# A nanobody against the helical face of anti sigma factor b

A lone tryptophan stood out on one face of anti sigma factor b from Vibrionaceae, the target of this work. It belonged to a helical surface rich in valine, leucine and methionine, with a few acidic side chains among them and two arginines on adjoining loops. The binder was a nanobody (VHH), which met this surface with its three variable loops, CDR1 to CDR3, and part of its framework.

Target sequence: MSHPQWQQSNVKHVTLLGELNRDTVPSLWKFIRRWKIRVESVEISLEKIDKIDSAGMVMLIHLIDYAKKHNCHIMLSSIPEELIVLFRLSRVEFMIQNHIRN

Starting nanobody: EVQLLESGGGLVQPGGSLRLSCAASGFTVSDSVMSWVRQAPGKGPEWVSGINGIIDFRYYADSVKGRFTISRDNSKNTLYLQMNSLRAEDTAVYYCAKLPDLVRGKYVDYRGQGTLVTVSS

In silico complex, binder last:
């Protein structure tokens, strides 16, 4: 089972690709719901994300919460500046402050 | 043109309930990420609740979890916040917000003028 926007190089590392927006998020989230989390931590790299809107931002928040319910701490890395702006404007920085890797 | 109009605020006793409404125009609530933000007198804004209509996900600040419920009515293009078991610390102006869109290369966020909720004995 695979998704073109989800590149998992090992059990602790995922790279997200392309755009995270209202058009792409439904398909990606449907795939993510089937992801079996078997580790205590996963790094999710945003290095390959081209564009992200508020739908993409909230999907990432939901993913962090989903992993937490499975005893997994997500760290986001290579965070685009536009996503940092979205977190601030949306007043949800507190939800992700312990999930950011520089 | 995006417009948001909050209503349903008022004076209520502790333990009481209120339902806030946010009538939206110029966009579709079900295709958007929406939130409620509140600002108590003399304090900064505090995020309360959000709904991602695209993946049908609802989320809440810890301070309101179990007491508040965010919802929407797509036929009326309206967002709601059901507030139960209200406490004095819930006193604030409550704002409905449409989370940012990209307009001409800039993110633009929208919120209404707010509705005042006062919880007092």
């Amino acid at each position: 089972m695979s998704h073109p926007q989800w590149q998992q190089s090992n059990v602790k590392h995922v790279t997200l690709l392309g755009e995270l927006n209202r058009d792409t998020v439904p398909s990606l989230w449907k795939f993510i719901r089937r992801w079996k989390i078997r580790v205590e931590s996963v790094e999710i790299s945003l290095e390959k994300i081209d564009k992200i809107d508020s739908a993409g931002m909230v999907m990432l928040i939901h993913l962090i919460d989903y992993a937490k319910k499975h005893n997994c701490h997500i760290m986001l890395s290579s965070i685009p500046e536009e996503l940092i702006v979205l977190f601030r404007l949306s007043r949800v920085e507190f939800m992700i402050q312990n999930h950011i890797r520089n | 043109e995006v417009q948001l109009l909050e209503s349903g605020g008022g004076l209520v006793q502790p333990g009481g309930s209120l339902r806030l409404s946010c009538a939206a125009s110029g966009f579709t609530v079900s295709d958007s990420v929406m939130s409620w933000v509140r600002q108590a007198p003399g304090k900064g804004p505090e995020w309360v609740s959000g709904i991602n209509g695209i993946i049908d996900f609802r989320y809440y600040a810890d301070s309101v979890k179990g007491r508040f419920t965010i919802s929407r009515d797509n036929s009326k293009n309206t967002l709601y916040l059901q507030m139960n078991s209200l406490r004095a610390e819930d006193t604030a102006v409550y704002y409905c917000a449409k989370l940012p869109d990209l307009v001409r290369g800039k993110y633009v966020d929208y919120r209404g003028q707010g509705t005042l909720v006062t919880v007092s004995s």

Every structure and every change in binding described here was predicted by computation, and none was measured. Residues are numbered sequentially along each chain, without an antibody numbering scheme, and edited positions always belong to the binder.

In the starting model, CDR2 lay against target P26, W29, V58, I61 and H62, while CDR3 reached target R22, S54 and the helix carrying V85, L86 and L89. The binder's framework residue W47 rested on target R91, V92, F94 and M95. Each design was made from the running best and compared with it, beginning with this starting nanobody.

## The CDR2 face and its neighbors

Design 1 changed F to E at position 57, Y to I at position 59 and Y to R at position 107, and was inferior by the score. In CDR2, F57 had rested on target H62, and Y59 on target V58, I61 and M95. In CDR3, Y107 had covered target E82, V85 and L86 and hydrogen-bonded to the backbone of target I52. The variant could not be placed reliably, so its contacts were unknown. Removing three rings and adding two charges probably suited this largely nonpolar surface poorly.

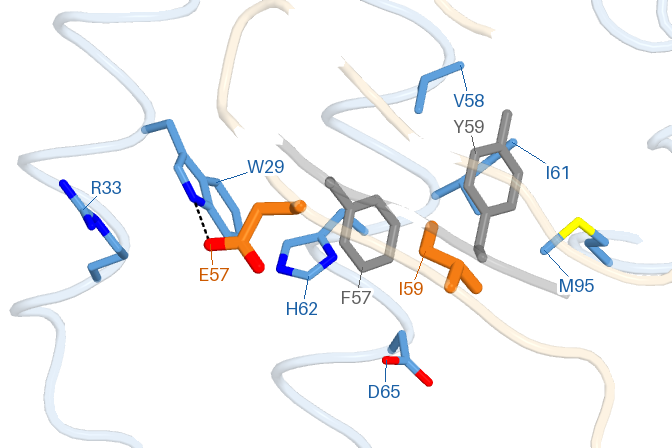
Y to I at position 59 and F to E at position 57 near target V58, H62 and M95, with old side chains gray, new ones orange and target residues blue. Here and below, any dashes link polar atoms that lie close in one sampled model; the description keeps to bonds found in a majority of the models.

The edits in design 2 were N to Y at position 52, I to F at position 54 and Y to D at position 59. The calculation disfavored them. Binder N52 had touched target V58, and binder I54 had leaned on target R22 and P26. No dependable pose emerged. An aspartate in place of Y59 would be costly to strip of water against target V58, I61 and M95, though the three CDR2 edits could not be judged separately.

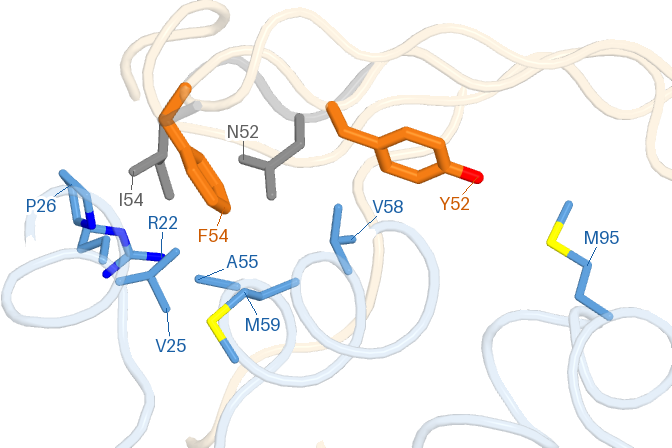
I to F at position 54 and N to Y at position 52, with target R22, P26, A55 and V58.

Design 3 paired V to Y at position 33 with P to E at position 100 and proved inferior by the score. V33 in CDR1 had fitted against target S54, A55 and V58. P100 in CDR3 had touched target L86 and L89 while its backbone hydrogen-bonded to target S54. The new arrangement was uncertain. Tyrosine may have crowded the helix, or the loss of proline may have loosened a loop that held that backbone bond in place.

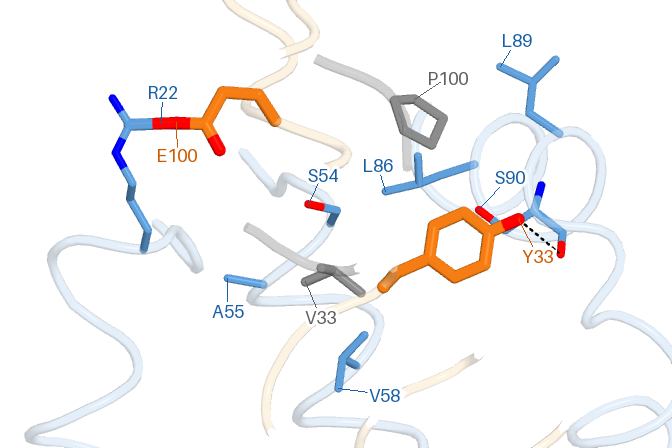
V to Y at position 33 and P to E at position 100, beside target S54, A55, L86 and L89.

A single edit, I to Q at position 55, made design 4, which the calculation disfavored. This CDR2 isoleucine had nestled against the rings of target W29 and H62. The glutamine variant gave no trustworthy pose, but the result belonged to this position alone. Glutamine is of similar size and ends in an amide that needs hydrogen-bond partners, so the branched hydrocarbon of isoleucine was probably the better match for those rings.

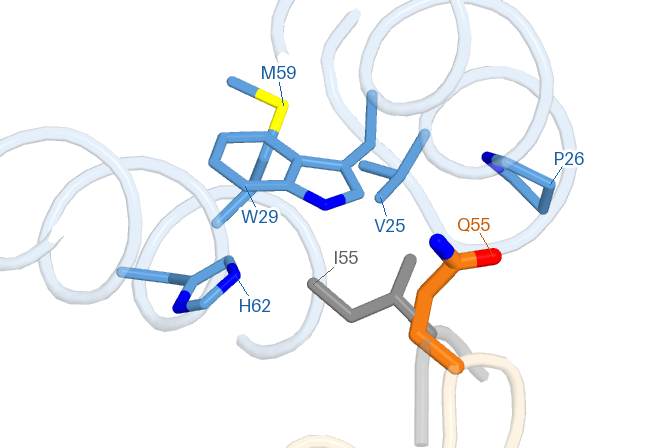
I to Q at position 55, near target W29, M59 and H62.

## The tryptophan patch and the helix under CDR3

Design 5, with D to L at position 31 and Y to V at position 107, was inferior by the score. D31 in CDR1 had only grazed target R22, whereas binder Y107 had spanned target E82, V85 and L86. The variant's placement was unresolved. Valine is nonpolar but has neither the reach of tyrosine nor its hydroxyl, which made position 107 the likelier cause without proving it.

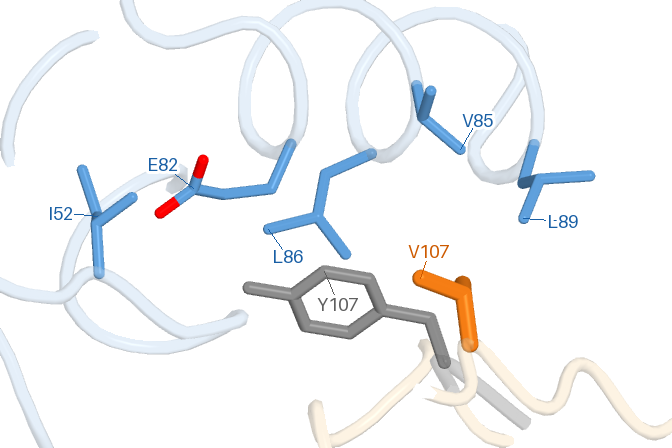
Y to V at position 107, with target I52, E82, V85 and L86.

In design 6, I to F at position 55 came with P to T at position 100, and the calculation disfavored the pair. No convincing complex was obtained. Phenylalanine kept position 55 hydrophobic, but a flat ring may not have fitted where isoleucine met target W29 and H62. Threonine, meanwhile, replaced the rigid, nonpolar proline that had touched target L86 and L89. Either edit could have been responsible.

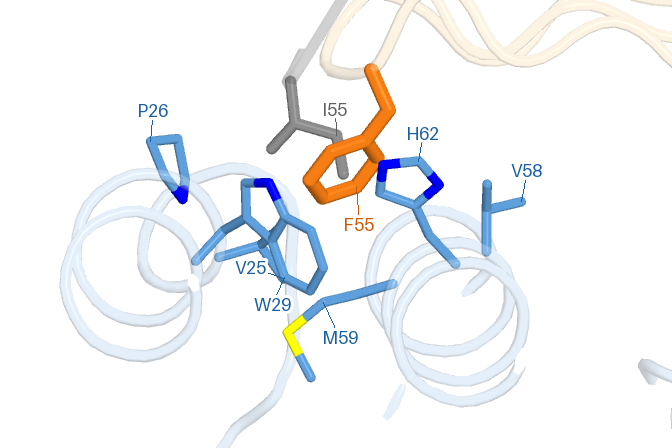
I to F at position 55, among target P26, W29, M59 and H62.

Design 7 made two conservative edits, I to L at position 55 and D to E at position 101, and came out inferior by the score. Leucine moved the branch point of the side chain that had faced target W29. Glutamate lengthened the CDR3 acid that had formed a salt bridge with target R22. Without a reliable new pose, the contacts did not explain why such modest changes mattered.

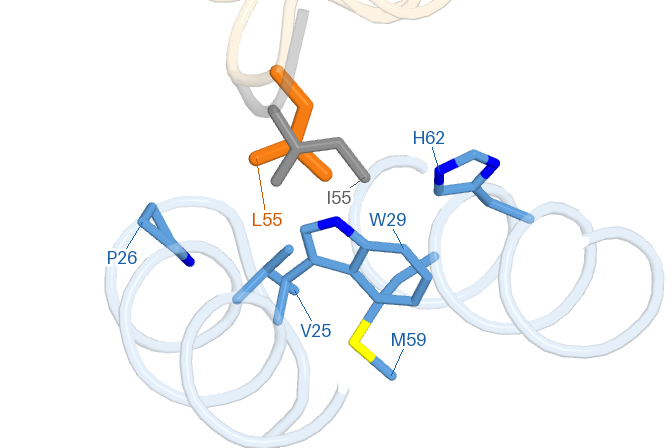
I to L at position 55, beside target V25, W29 and H62.

Design 8 changed only Y to N at position 107 and was disfavored by the calculation. Tyrosine had both covered target E82, V85 and L86 and reached the backbone of target I52. Where asparagine would sit could not be established. It can form hydrogen bonds, but it is short and offers little nonpolar surface, so this isolated edit suggested that the length and broad ring of tyrosine were useful here.

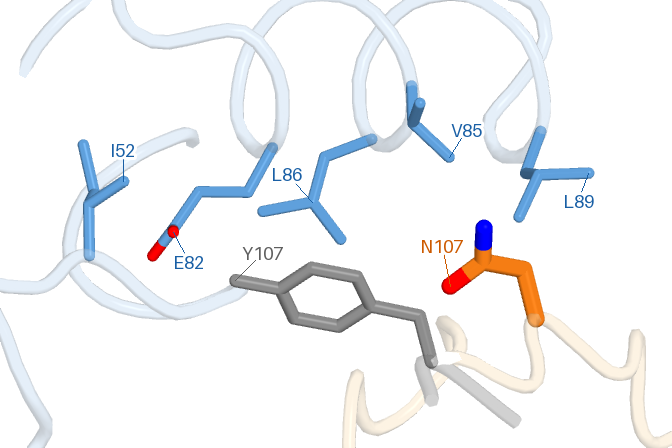
Y to N at position 107, near target I52, E82, V85 and L86.

## Around the target's H62 and R22

F to H at position 57 and D to Y at position 101 left design 9 inferior by the score. The first edit put a smaller, more polar ring where phenylalanine had met target H62. The second replaced the charged partner of target R22 with a bulky neutral group. The model settled on no clear binding geometry, leaving open whether polarity, crowding or charge was at fault.

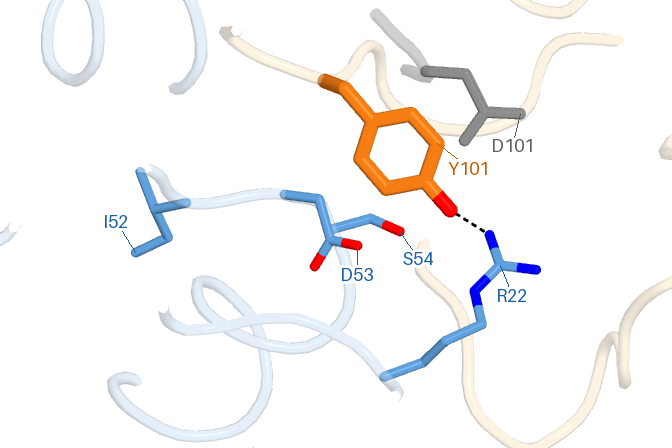
D to Y at position 101, with target R22, I52, D53 and S54.

Design 10 combined F to Y at position 57, Y to F at position 59 and Y to L at position 107. It was disfavored by the calculation, and its pose was uncertain. Both CDR2 positions stayed aromatic, one gaining a hydroxyl and the other losing one. Leucine removed the ring that had lain along target E82, V85 and L86. That loss was a plausible cause in light of design 8, although it was not isolated here.

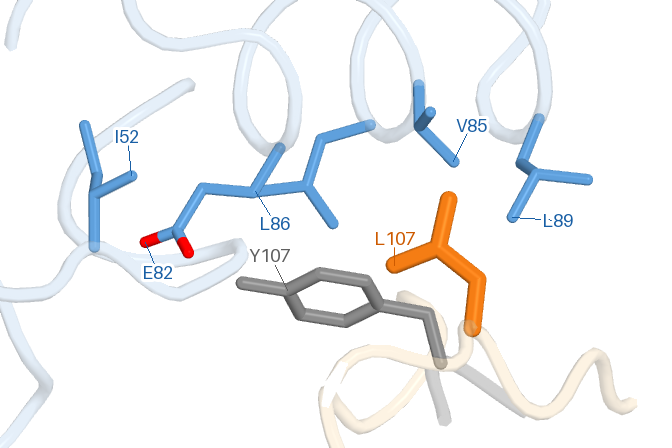
Y to L at position 107, laid onto the earlier design's pose beside target E82, V85 and L86.

Design 11 carried D to N at position 31, I to M at position 55 and Y to R at position 107, and was inferior to the running best by the score. Its contacts could not be assigned. Asparagine removed a charge at the fringe near target R22. The other edits put flexible chains where isoleucine had met target W29 and tyrosine had met target V85 and L86, perhaps weakening the predicted fit at both patches.

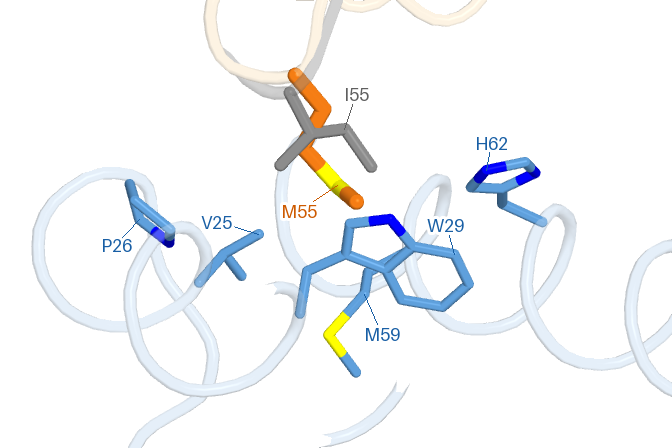
I to M at position 55, overlaid on the earlier design's pose near target W29, M59 and H62.

The edits of design 12 were N to I at position 52, F to N at position 57 and Y to F at position 59, a combination the calculation disfavored. The original CDR2 residues had together covered target V58, I61, H62 and M95. No firm pose showed what their replacements did. Trading the ring beside target H62 for a short amide may have cost more packing than isoleucine could supply. The starting nanobody remained the running best.

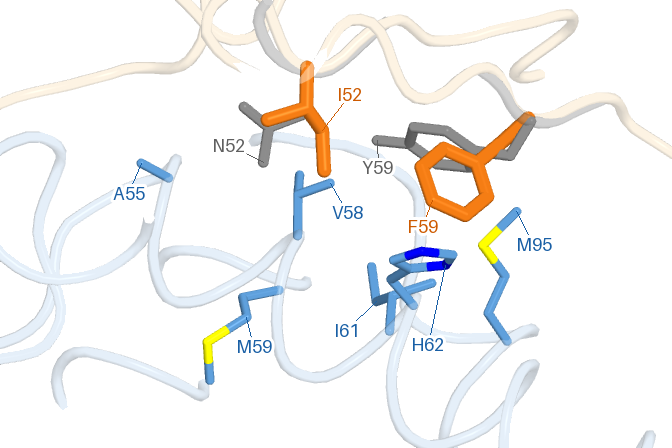
Y to F at position 59 and N to I at position 52, placed on the earlier design's pose with target A55, V58, I61 and M95.

## The edge of CDR3 and the central helix

Design 13 changed D to L at position 109 and was far superior by the score. This CDR3 residue only brushed target L89, both before and after. Elsewhere, binder D31 gained a backbone hydrogen bond with target R22, binder F57 gained contact with target V58, and binder L99 lost contact with target S54.

Direct packing did not explain so large a gain. Leucine may have removed an awkward charge beside a nonpolar patch, or helped CDR3 adopt a suitable shape. The edit was carried forward in the new running best.

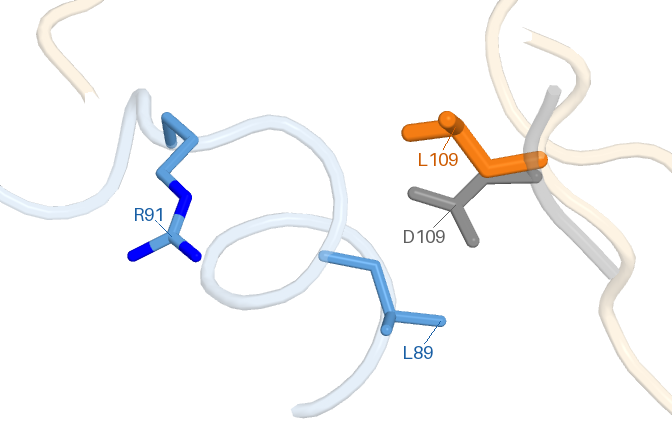
D to L at position 109, near target L89 and R91.

V to A at position 33 and F to Y at position 57 made design 14, which the calculation strongly favored. Valine had touched target S54, A55 and V58, and alanine kept only S54. Tyrosine lay on target V58 and H62, as phenylalanine had. Binder D31 lost its backbone bond with target R22, and binder I55 lost a contact with target M59.

These contacts offered no clear reason for the gain. Alanine may have eased a tight fit against the helix, or the added hydroxyl may have suited the polar edge near target H62. Both edits joined L109 in the running best.

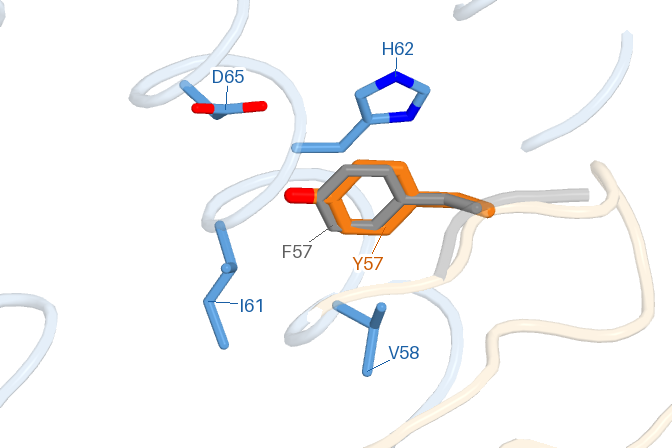
F to Y at position 57, with target V58, I61, H62 and D65.

Design 15 introduced I to L at position 54, Y to N at position 57 and Y to K at position 107, and was far inferior by the score. Binder I54 had rested on target P26, binder Y57 on target V58 and H62, and binder Y107 on target E82, V85 and L86. No credible pose was found. Lysine could in principle pair with target E82, but any such benefit was apparently outweighed, perhaps by the loss of two aromatic surfaces.

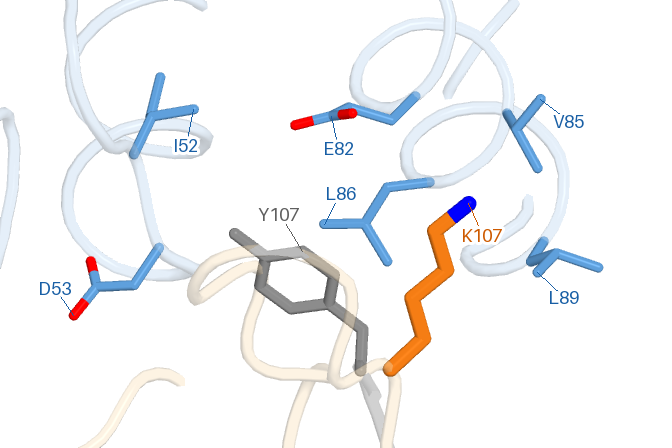
Y to K at position 107, beside target D53, E82, V85 and L86.

Design 16 changed D to Q at position 31, Y to L at position 57 and L to Y at position 99. The calculation strongly disfavored it. In the running best, D31 had formed a salt bridge with target R22, Y57 had covered target V58 and H62, and L99 in CDR3 had touched target S90. With the new geometry undetermined, a lost charge pair, a lost ring and crowding at position 99 all remained possible causes.

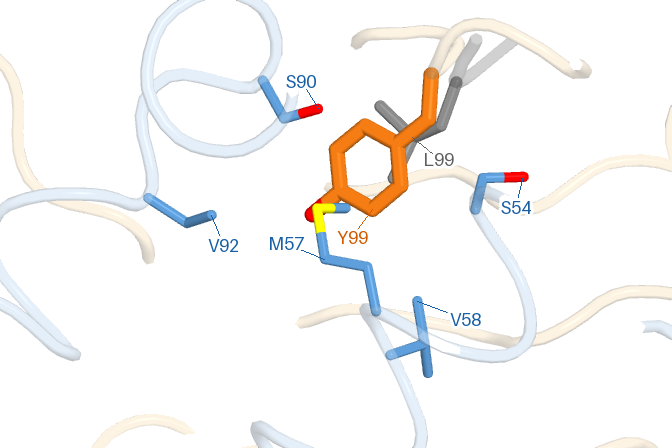
L to Y at position 99, among target S54, M57, S90 and V92.

With Y to M at position 59, Y to N at position 107 and L to M at position 109, design 17 was inferior by the score by a wide margin. Binder M59 kept target I61 and M95 but exchanged target V58 for H62. Binder N107 touched only target L89, giving up the tyrosine's packing and hydrogen bond, and binder M109 lay against target S90 where leucine had skimmed L89.

Unedited residues shifted too: binder Y57 left target V58, while binder N52 and I55 picked up target H62. The shrunken footprint at position 107 agreed with design 8, though either methionine could also have contributed.

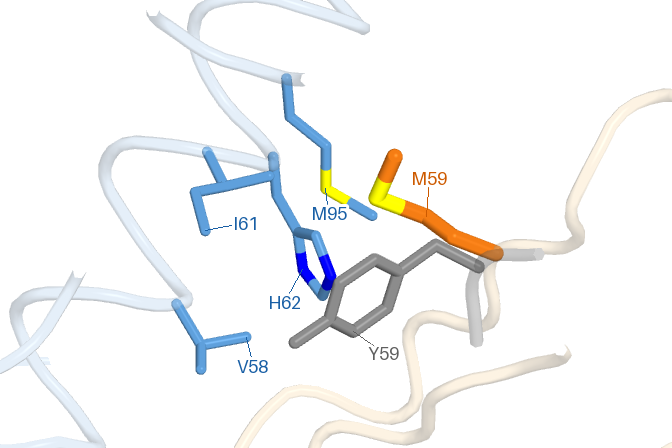
Y to M at position 59, with target V58, I61, H62 and M95.

The sole edit in design 18, L to P at position 109, was heavily disfavored by the calculation. Leucine had made only glancing contact with target L89, and proline made no lasting contact at all. So small a loss hardly accounted for the outcome. Proline restricts the backbone and lacks an amide hydrogen, so it may have distorted the base of CDR3. Being uncharged was evidently not enough at this position.

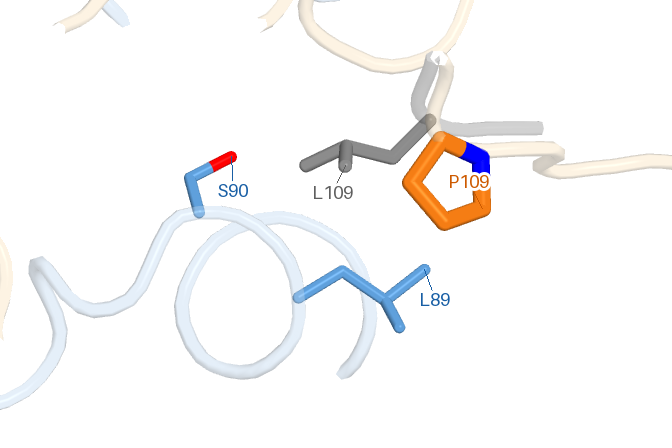
L to P at position 109, near target L89 and S90.

Design 19 brought together N to F at position 52, R to N at position 58 and D to E at position 101, and was superior by the score. Binder N52 had touched target V58 and hydrogen-bonded to the backbone of target A55, whereas phenylalanine packed against both residues. Binder position 58 had no persistent contact in either form. Binder D101 had paired with target R22 but also sat near the like charge of target D53, and glutamate engaged neither.

Binder I55 gained target V58, M59 and H62 while leaving V25, and binder A33 and L99 lost target S54 and S90, respectively. Fuller nonpolar packing by CDR2, or relief of repulsion, may have outweighed the lost polar bonds. All three edits were kept, with their separate effects unknown.

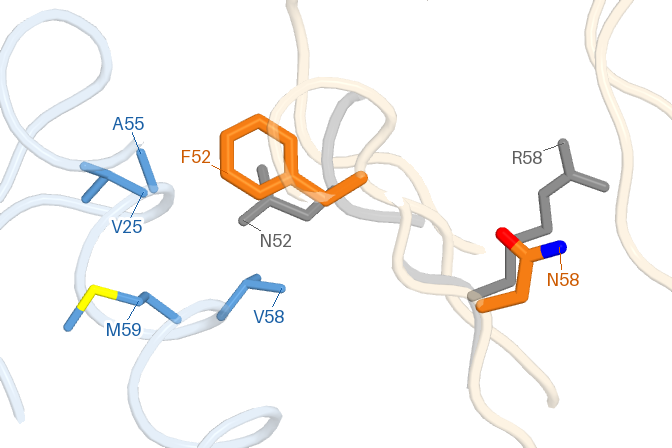
N to F at position 52 and R to N at position 58, with target V25, A55, V58 and M59.

## The interface as a whole

Design 19 was the overall best, far superior to the start by the score and with a confidently predicted interface. It differed from the starting nanobody in carrying A33, F52, Y57, N58, E101 and L109.

Final nanobody: EVQLLESGGGLVQPGGSLRLSCAASGFTVSDSAMSWVRQAPGKGPEWVSGIFGIIDYNYYADSVKGRFTISRDNSKNTLYLQMNSLRAEDTAVYYCAKLPELVRGKYVLYRGQGTLVTVSS

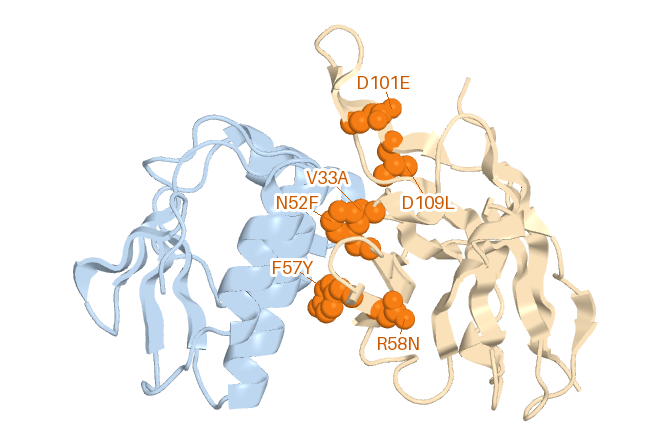
The whole final complex, with the target pale blue, the binder pale orange and side chains that differ from the start as orange spheres.

The predictions favored a binder that covered the target's central helix with aromatic and branched nonpolar side chains. Binder F52, I55, Y57 and Y59 all converged on target V58. Binder I55 also reached target W29, and binder Y57 hydrogen-bonded to target D65. In CDR3, L99 met target S54 and M57, P100 kept its backbone bond to target S54, and Y107 spread over target E82, V85, L86 and L89, now without its hydrogen bond. Framework P45 and W47, never edited, covered the region around target R91.

The clearest preferences, from single edits, were for isoleucine over glutamine at position 55, tyrosine over asparagine at position 107, and leucine over aspartate or proline at position 109. Combined edits pointed more tentatively to a small residue at position 33, phenylalanine at 52, tyrosines at 57 and 59, and proline at 100. The salt bridge from position 101 was dispensable in the final combination. For predicted binding, the changes to avoid were replacing I55 or Y107, putting charged or short polar groups in place of the CDR2 rings, and placing aspartate or proline at position 109.